# Substitutions in a nanobody against an archaeal ribonuclease HI

The surface covered by this nanobody lay across two helices and neighbouring strands of a ribonuclease HI family protein from a Nitrososphaeria archaeon. It mixed hydrophobic side chains and exposed backbone with several lysines and glutamates. Nothing was measured at the bench: all structures and effects on binding were computed.

Target sequence: MQTNHGTQELSEVEIYVDGASRGNPGPAGIGVVLKFDSKTICFKKFIGNKTNNEAEYLALLEGLKLAIGINAKKVKVFSDSELIIKQLKGEFSVKETRLSKLYSKVKELERLLNIEYFYIPRESNKLADELANEAIDEGR

Starting nanobody: QVQLQESGGGLVQAGGSLRLSCAASGSDISTNIVTWYRQAPGKQREWVATMLPGGIIVYASSVEGRFTLSRDNAKNTVYLQMNSLKPEDTAVYYCNLLEGVKQYWGQGTQVTVSS

Residues are numbered sequentially along each chain, not by an antibody scheme. Each design carried one substitution in the binder and was compared with the reference, the best design up to that point, which was initially the starting nanobody.

## V101M

For this binder, V101M was predicted to hinder binding. Val101, in CDR3, rested against Lys105, Glu108 and Leu109 on a target helix. Methionine kept Lys105 and Leu109 but lost Glu108, suggesting that a long, flexible chain fitted less well than a compact one.

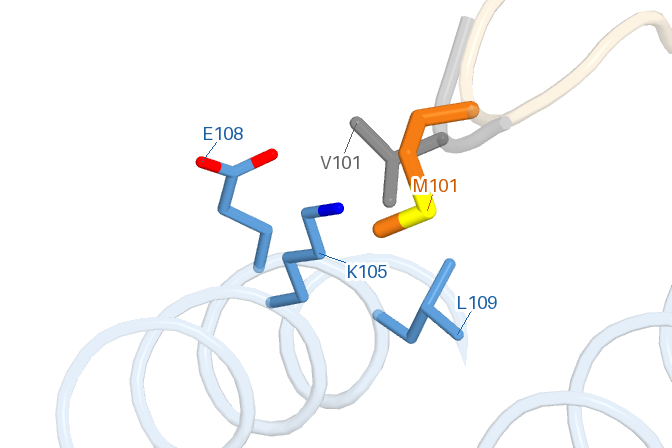
V101M beside target Lys105, Glu108 and Leu109, with the old side chain gray, the new one orange and target residues blue. In every panel, a dashed line is a polar contact in that particular model; some don't hold up in repeat predictions, and the text doesn't count them.

## I33P

I33P brought no predicted change from the reference. Ile33, in CDR1, touched target Lys65 and Leu66; proline kept only Lys65. The binder repositioned, losing contacts with target Asn71 and Ile41 while its CDR2 gained others with Ile70, Phe43 and Leu66. These changes may have cancelled out, and isoleucine stayed.

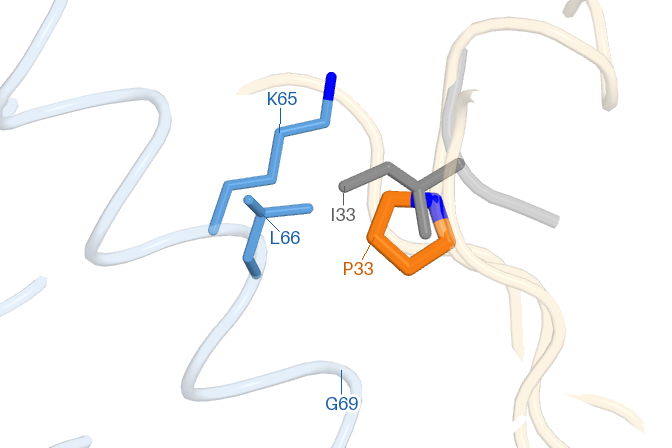
I33P with target Lys65, Leu66 and Gly69.

## T35K

The T35K variant probably bound worse, according to the model. Thr35, in CDR1, hydrogen-bonded to the backbone of target Gly69. Lysine bonded to the Ile68 backbone instead, and the binder moved, gaining some contacts but separating its Val58 from target Ile41 and its Leu98 from Lys65. The longer chain may have forced that movement.

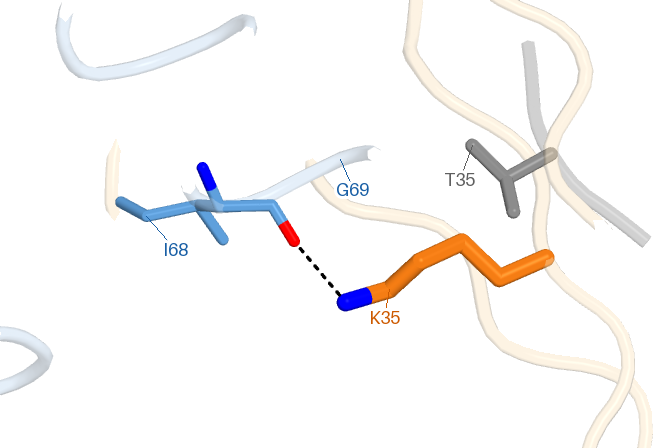
T35K with target Ile68 and Gly69.

## V58Y

With V58Y, the computed verdict was severe impairment. Val58, in CDR2, sat against the target's hydrophobic Phe36, Ile41 and Ile70. Tyrosine touched the same residues, so the contacts alone did not explain the loss; its ring may have been too bulky.

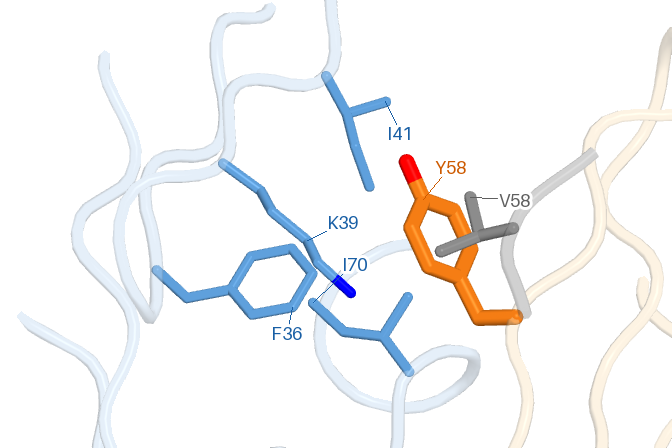
V58Y with target Phe36, Lys39, Ile41 and Ile70.

## T35S

T35S was predicted to be binding-neutral and was not kept. Serine preserved the hydrogen bond to the target's Gly69 backbone. Together with T35K, this suggested that a short hydroxyl side chain suited the position and that threonine's methyl group was dispensable.

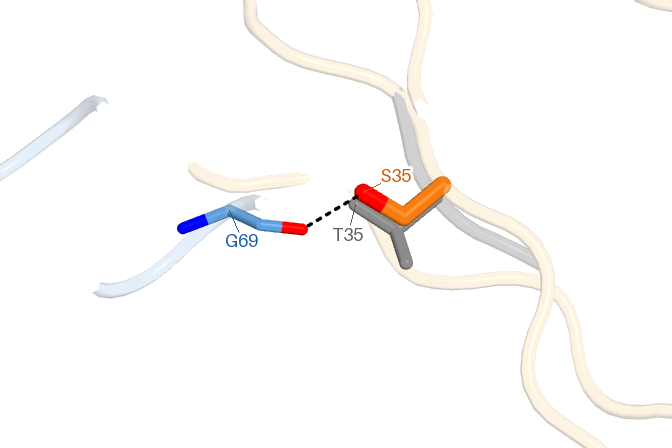
T35S with target Gly69.

## L98D

L98D was a large predicted regression from the reference. Leu98, in CDR3, lay against target Lys65 and Ile68, whereas the aspartate variant could not be placed reliably on the target. Lysine has a hydrocarbon stem as well as a charge, and leucine's nonpolar contact there probably mattered.

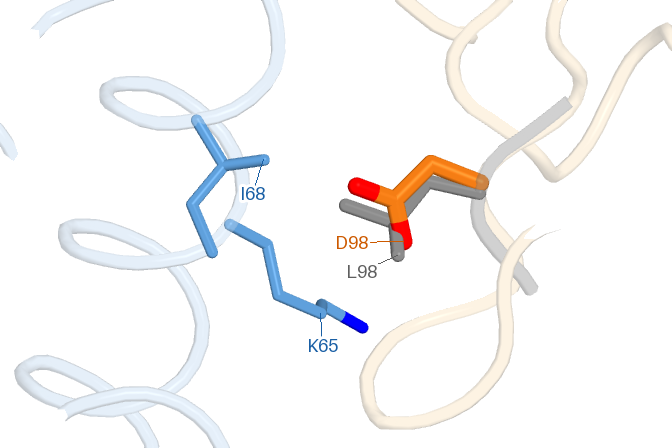
L98D laid onto the earlier design's pose, with target Lys65 and Ile68.

## I33F

The I33F variant was expected to bind worse. Phenylalanine retained target Lys65 and Leu66, and binder Leu52 gained a contact with Phe43. No lost contact accounted for the result, although a rigid ring may have fitted awkwardly against the helix.

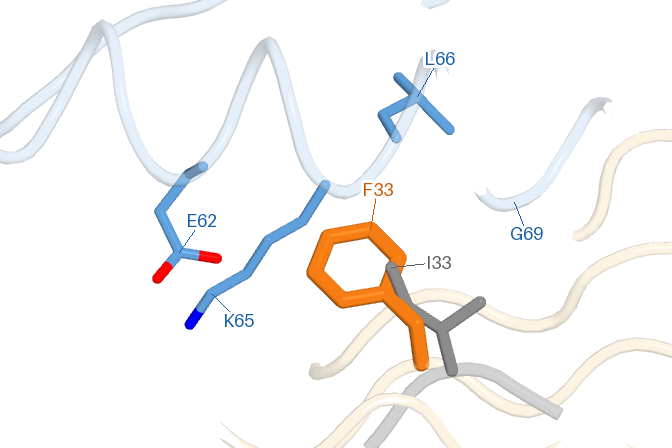
I33F with target Glu62, Lys65, Leu66 and Gly69.

## L52Y

Introducing L52Y left predicted binding about the same. Leu52, in CDR2, touched target Leu66. Tyrosine also reached Phe43 and Gly69 and hydrogen-bonded to the Leu66 backbone, while binder Val58 lost Ile41. The extra contacts brought no net benefit, so leucine remained.

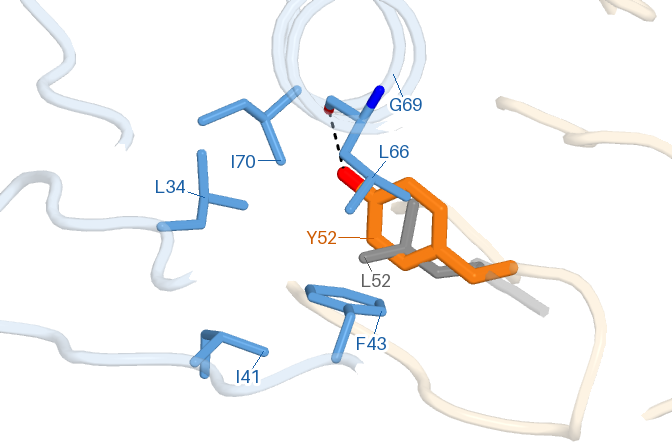
L52Y with target Phe43, Leu66, Gly69 and nearby residues.

## T50Y

T50Y hindered modelled binding greatly. Thr50, in CDR2, nestled against target Gly69 and hydrogen-bonded to its backbone. With tyrosine, no dependable binding arrangement emerged. Glycine lets a partner approach closely, which probably left no room for a ring.

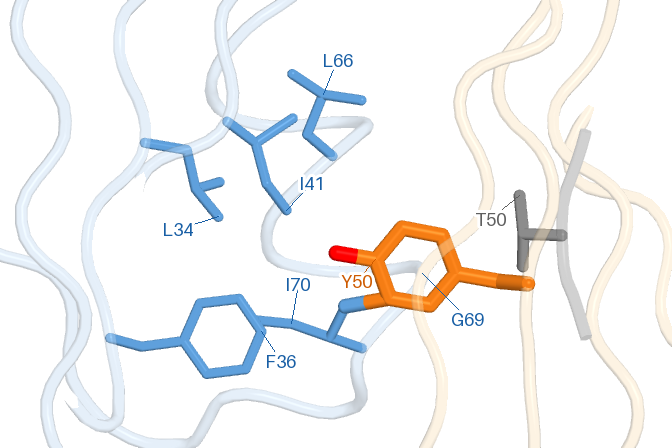
T50Y with target Leu66, Gly69, Ile70 and nearby residues.

## V101Y

V101Y fell behind the reference in predicted binding. Tyrosine kept target Lys105 and Leu109 and reached Leu61 and Lys65 but, like methionine, gave up Glu108. Wider reach apparently did not replace valine's close fit.

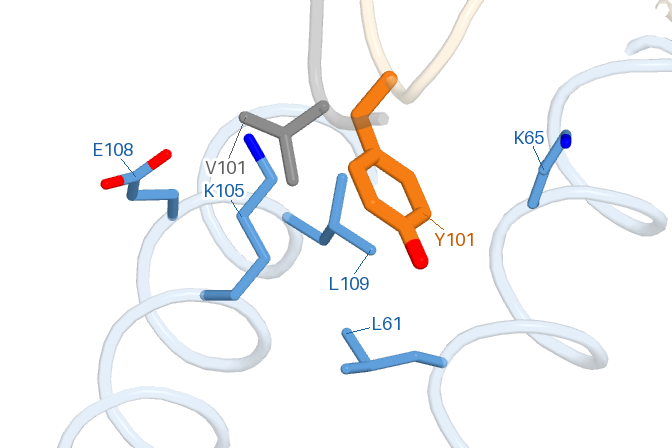
V101Y with target Leu61, Lys65, Lys105, Glu108 and Leu109.

## G100D

The G100D variant probably bound better, by the model's estimate. Gly100, in CDR3, only grazed target Lys65. Aspartate lay against Lys105 and formed a salt bridge with it, a plausible source of the gain. This design became the reference.

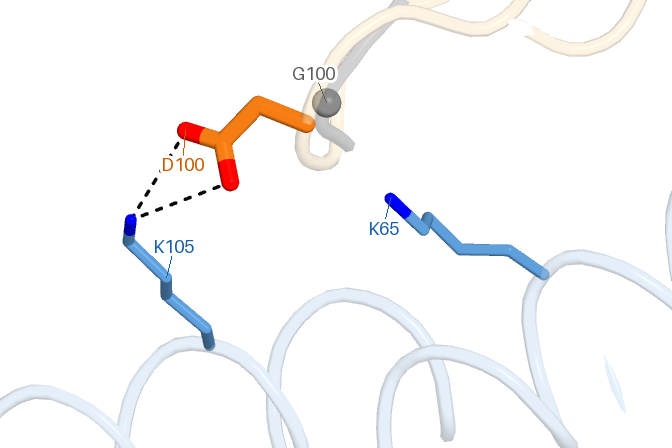
G100D with target Lys65 and Lys105.

## P53E

With P53E added, the computed verdict was improvement. Pro53, in CDR2, made only glancing contact with target Phe43. Glutamate settled against that ring and formed a salt bridge with Lys45.

These gains apparently outweighed the nearby negative charge of target Glu62 and losses elsewhere: the binder's Thr35 hydrogen bond to Gly69, its Val58 contact with Ile41 and its Tyr59 backbone bond to Lys39. The reference now carried G100D and P53E.

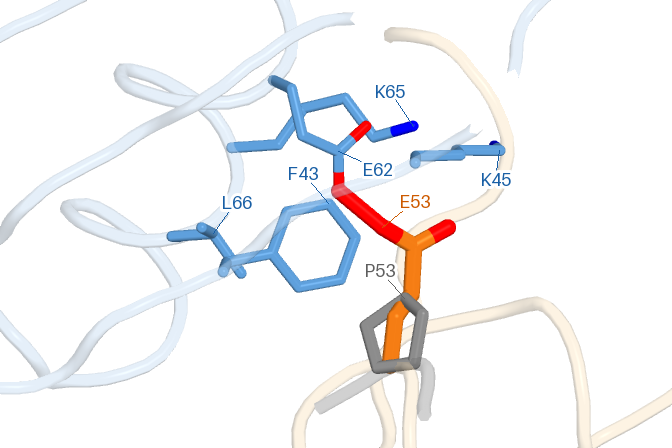
P53E with target Phe43, Lys45, Glu62 and nearby residues.

## V101I

V101I made little difference to predicted binding and was set aside. Isoleucine, branched at the beta carbon like valine, retained target Lys105, Glu108 and Leu109. That shared shape probably let it fit much as valine did.

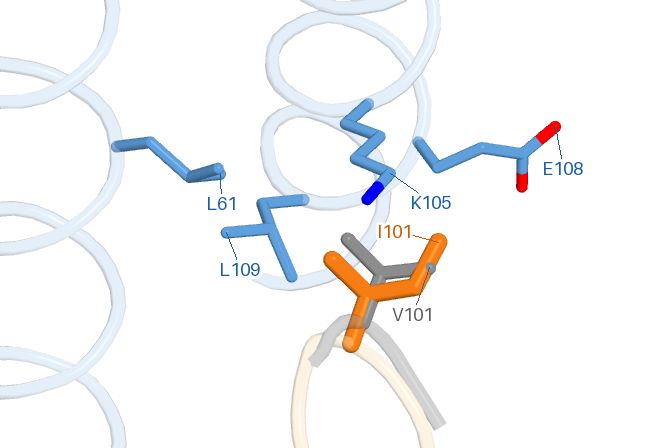
V101I with target Leu61, Lys105, Glu108 and Leu109.

## D100I

D100I was a predicted step back from the reference. Isoleucine still touched target Lys105 but could not form the salt bridge. Contacts elsewhere rearranged, and binder Thr35 regained its bond to Gly69, without making up the loss. This supported charge pairing as the reason aspartate had helped.

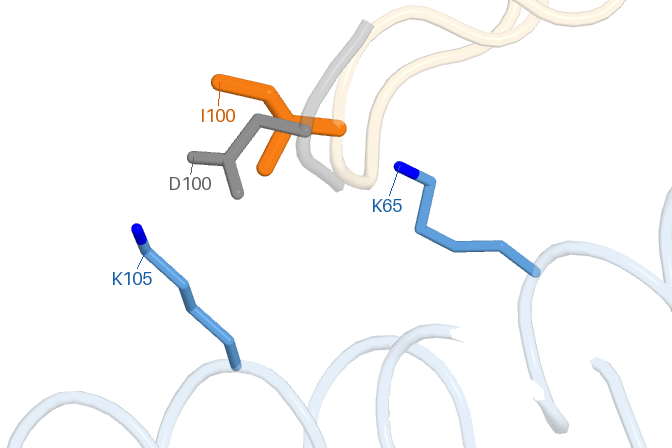
D100I with target Lys65 and Lys105.

## V101T

The V101T variant was expected to bind about equally, so valine stayed. Threonine kept target Lys105, Glu108 and Leu109 and added a hydrogen bond to Glu108. Across the substitutions at this position, beta branching seemed to matter more than polarity.

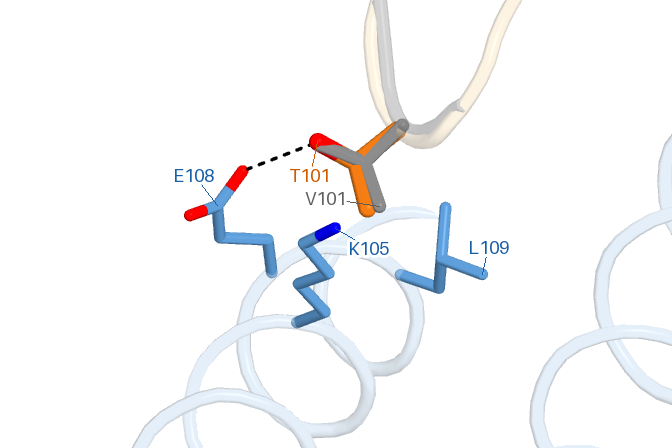
V101T with target Lys105, Glu108 and Leu109.

## I33M

Introducing I33M impaired computed binding. Methionine added target Gly69 to Lys65 and Leu66. Amid gains and losses elsewhere, binder Val58 parted from target Ile70, and Leu98 from Ile68. Since proline was tolerated and phenylalanine was not, this position may have preferred compact side chains.

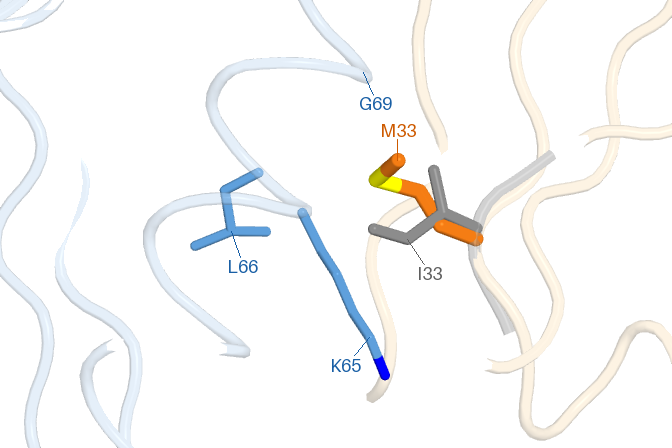
I33M with target Lys65, Leu66 and Gly69.

## L98Y

L98Y was predicted to hinder binding severely. Tyrosine touched target Lys65 and Ile68 just as leucine had, leaving the drop unexplained by contacts. Taken with L98D, it suggested a need for a medium-sized aliphatic residue.

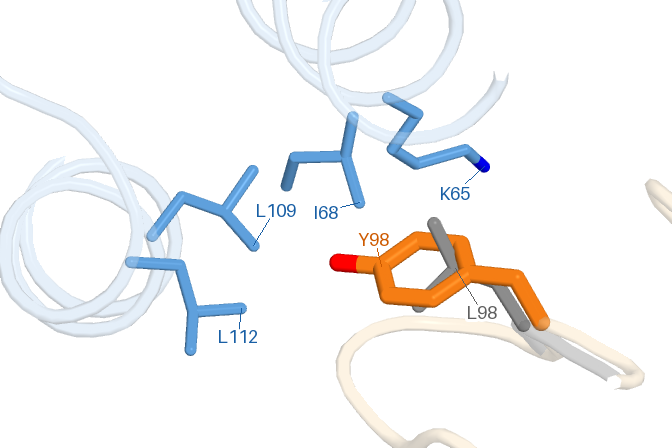
L98Y with target Lys65, Ile68, Leu109 and Leu112.

## G54Q

G54Q was a predicted improvement on the reference and was kept. Gly54, in CDR2, had no consistent contact with the target. Glutamine lay against Phe43 and hydrogen-bonded to the backbone of Lys44. Its amide suited a strand edge, where backbone groups can be free to pair.

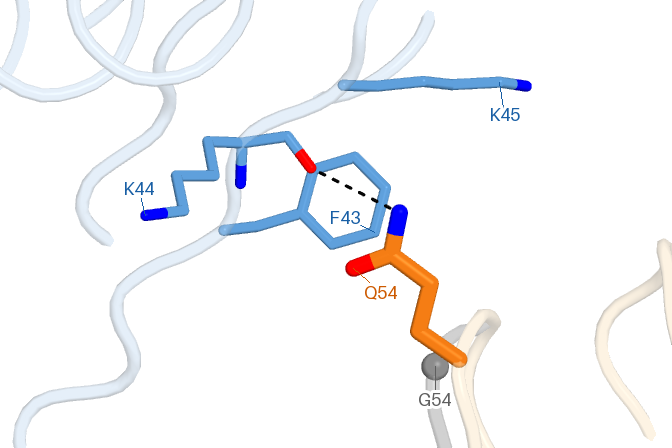
G54Q with target Phe43, Lys44 and Lys45.

## What this target wanted

The best design combined G100D, P53E and G54Q. It was predicted to bind far better than the starting nanobody, with a confidently modelled interface.

Final nanobody: QVQLQESGGGLVQAGGSLRLSCAASGSDISTNIVTWYRQAPGKQREWVATMLEQGIIVYASSVEGRFTLSRDNAKNTVYLQMNSLKPEDTAVYYCNLLEDVKQYWGQGTQVTVSS

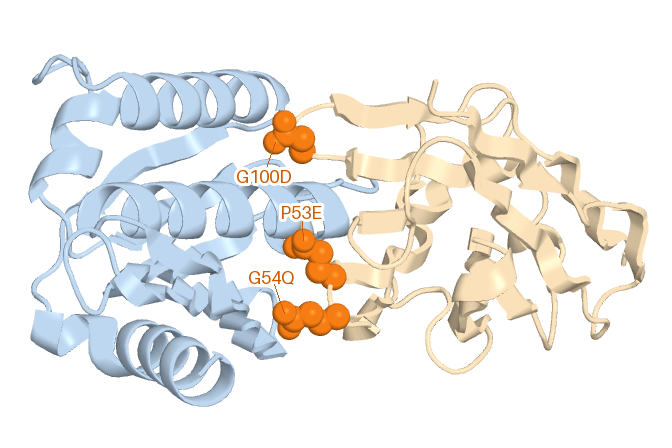
The final complex, with the target pale blue, the binder pale orange and side chains that differ from the start as orange spheres.

The predictions favored keeping a compact core over the target's helical stretch from Lys65 to Ile70: binder Ile33 and Leu98 for nonpolar contact, Thr50 against Gly69, and Val58 against Ile70. Position 101 suited a beta-branched residue, position 35 a small hydroxyl, and position 52 either leucine or tyrosine. The binder's Trp47, Ile56 and Glu64 also met the target, at Ile70 and Asn71, Ile41 and Lys39 respectively, but were never varied.

The predicted gains came where glycine or proline had made little or no contact. The model favored acidic residues at 100 and 53, paired with target Lys105 and Lys45, and glutamine at 54 against Phe43 and the Lys44 backbone. It disfavored aromatic rings at 33, 50, 58, 98 and 101, long chains at 33, 35 and 101, and aspartate in place of Leu98.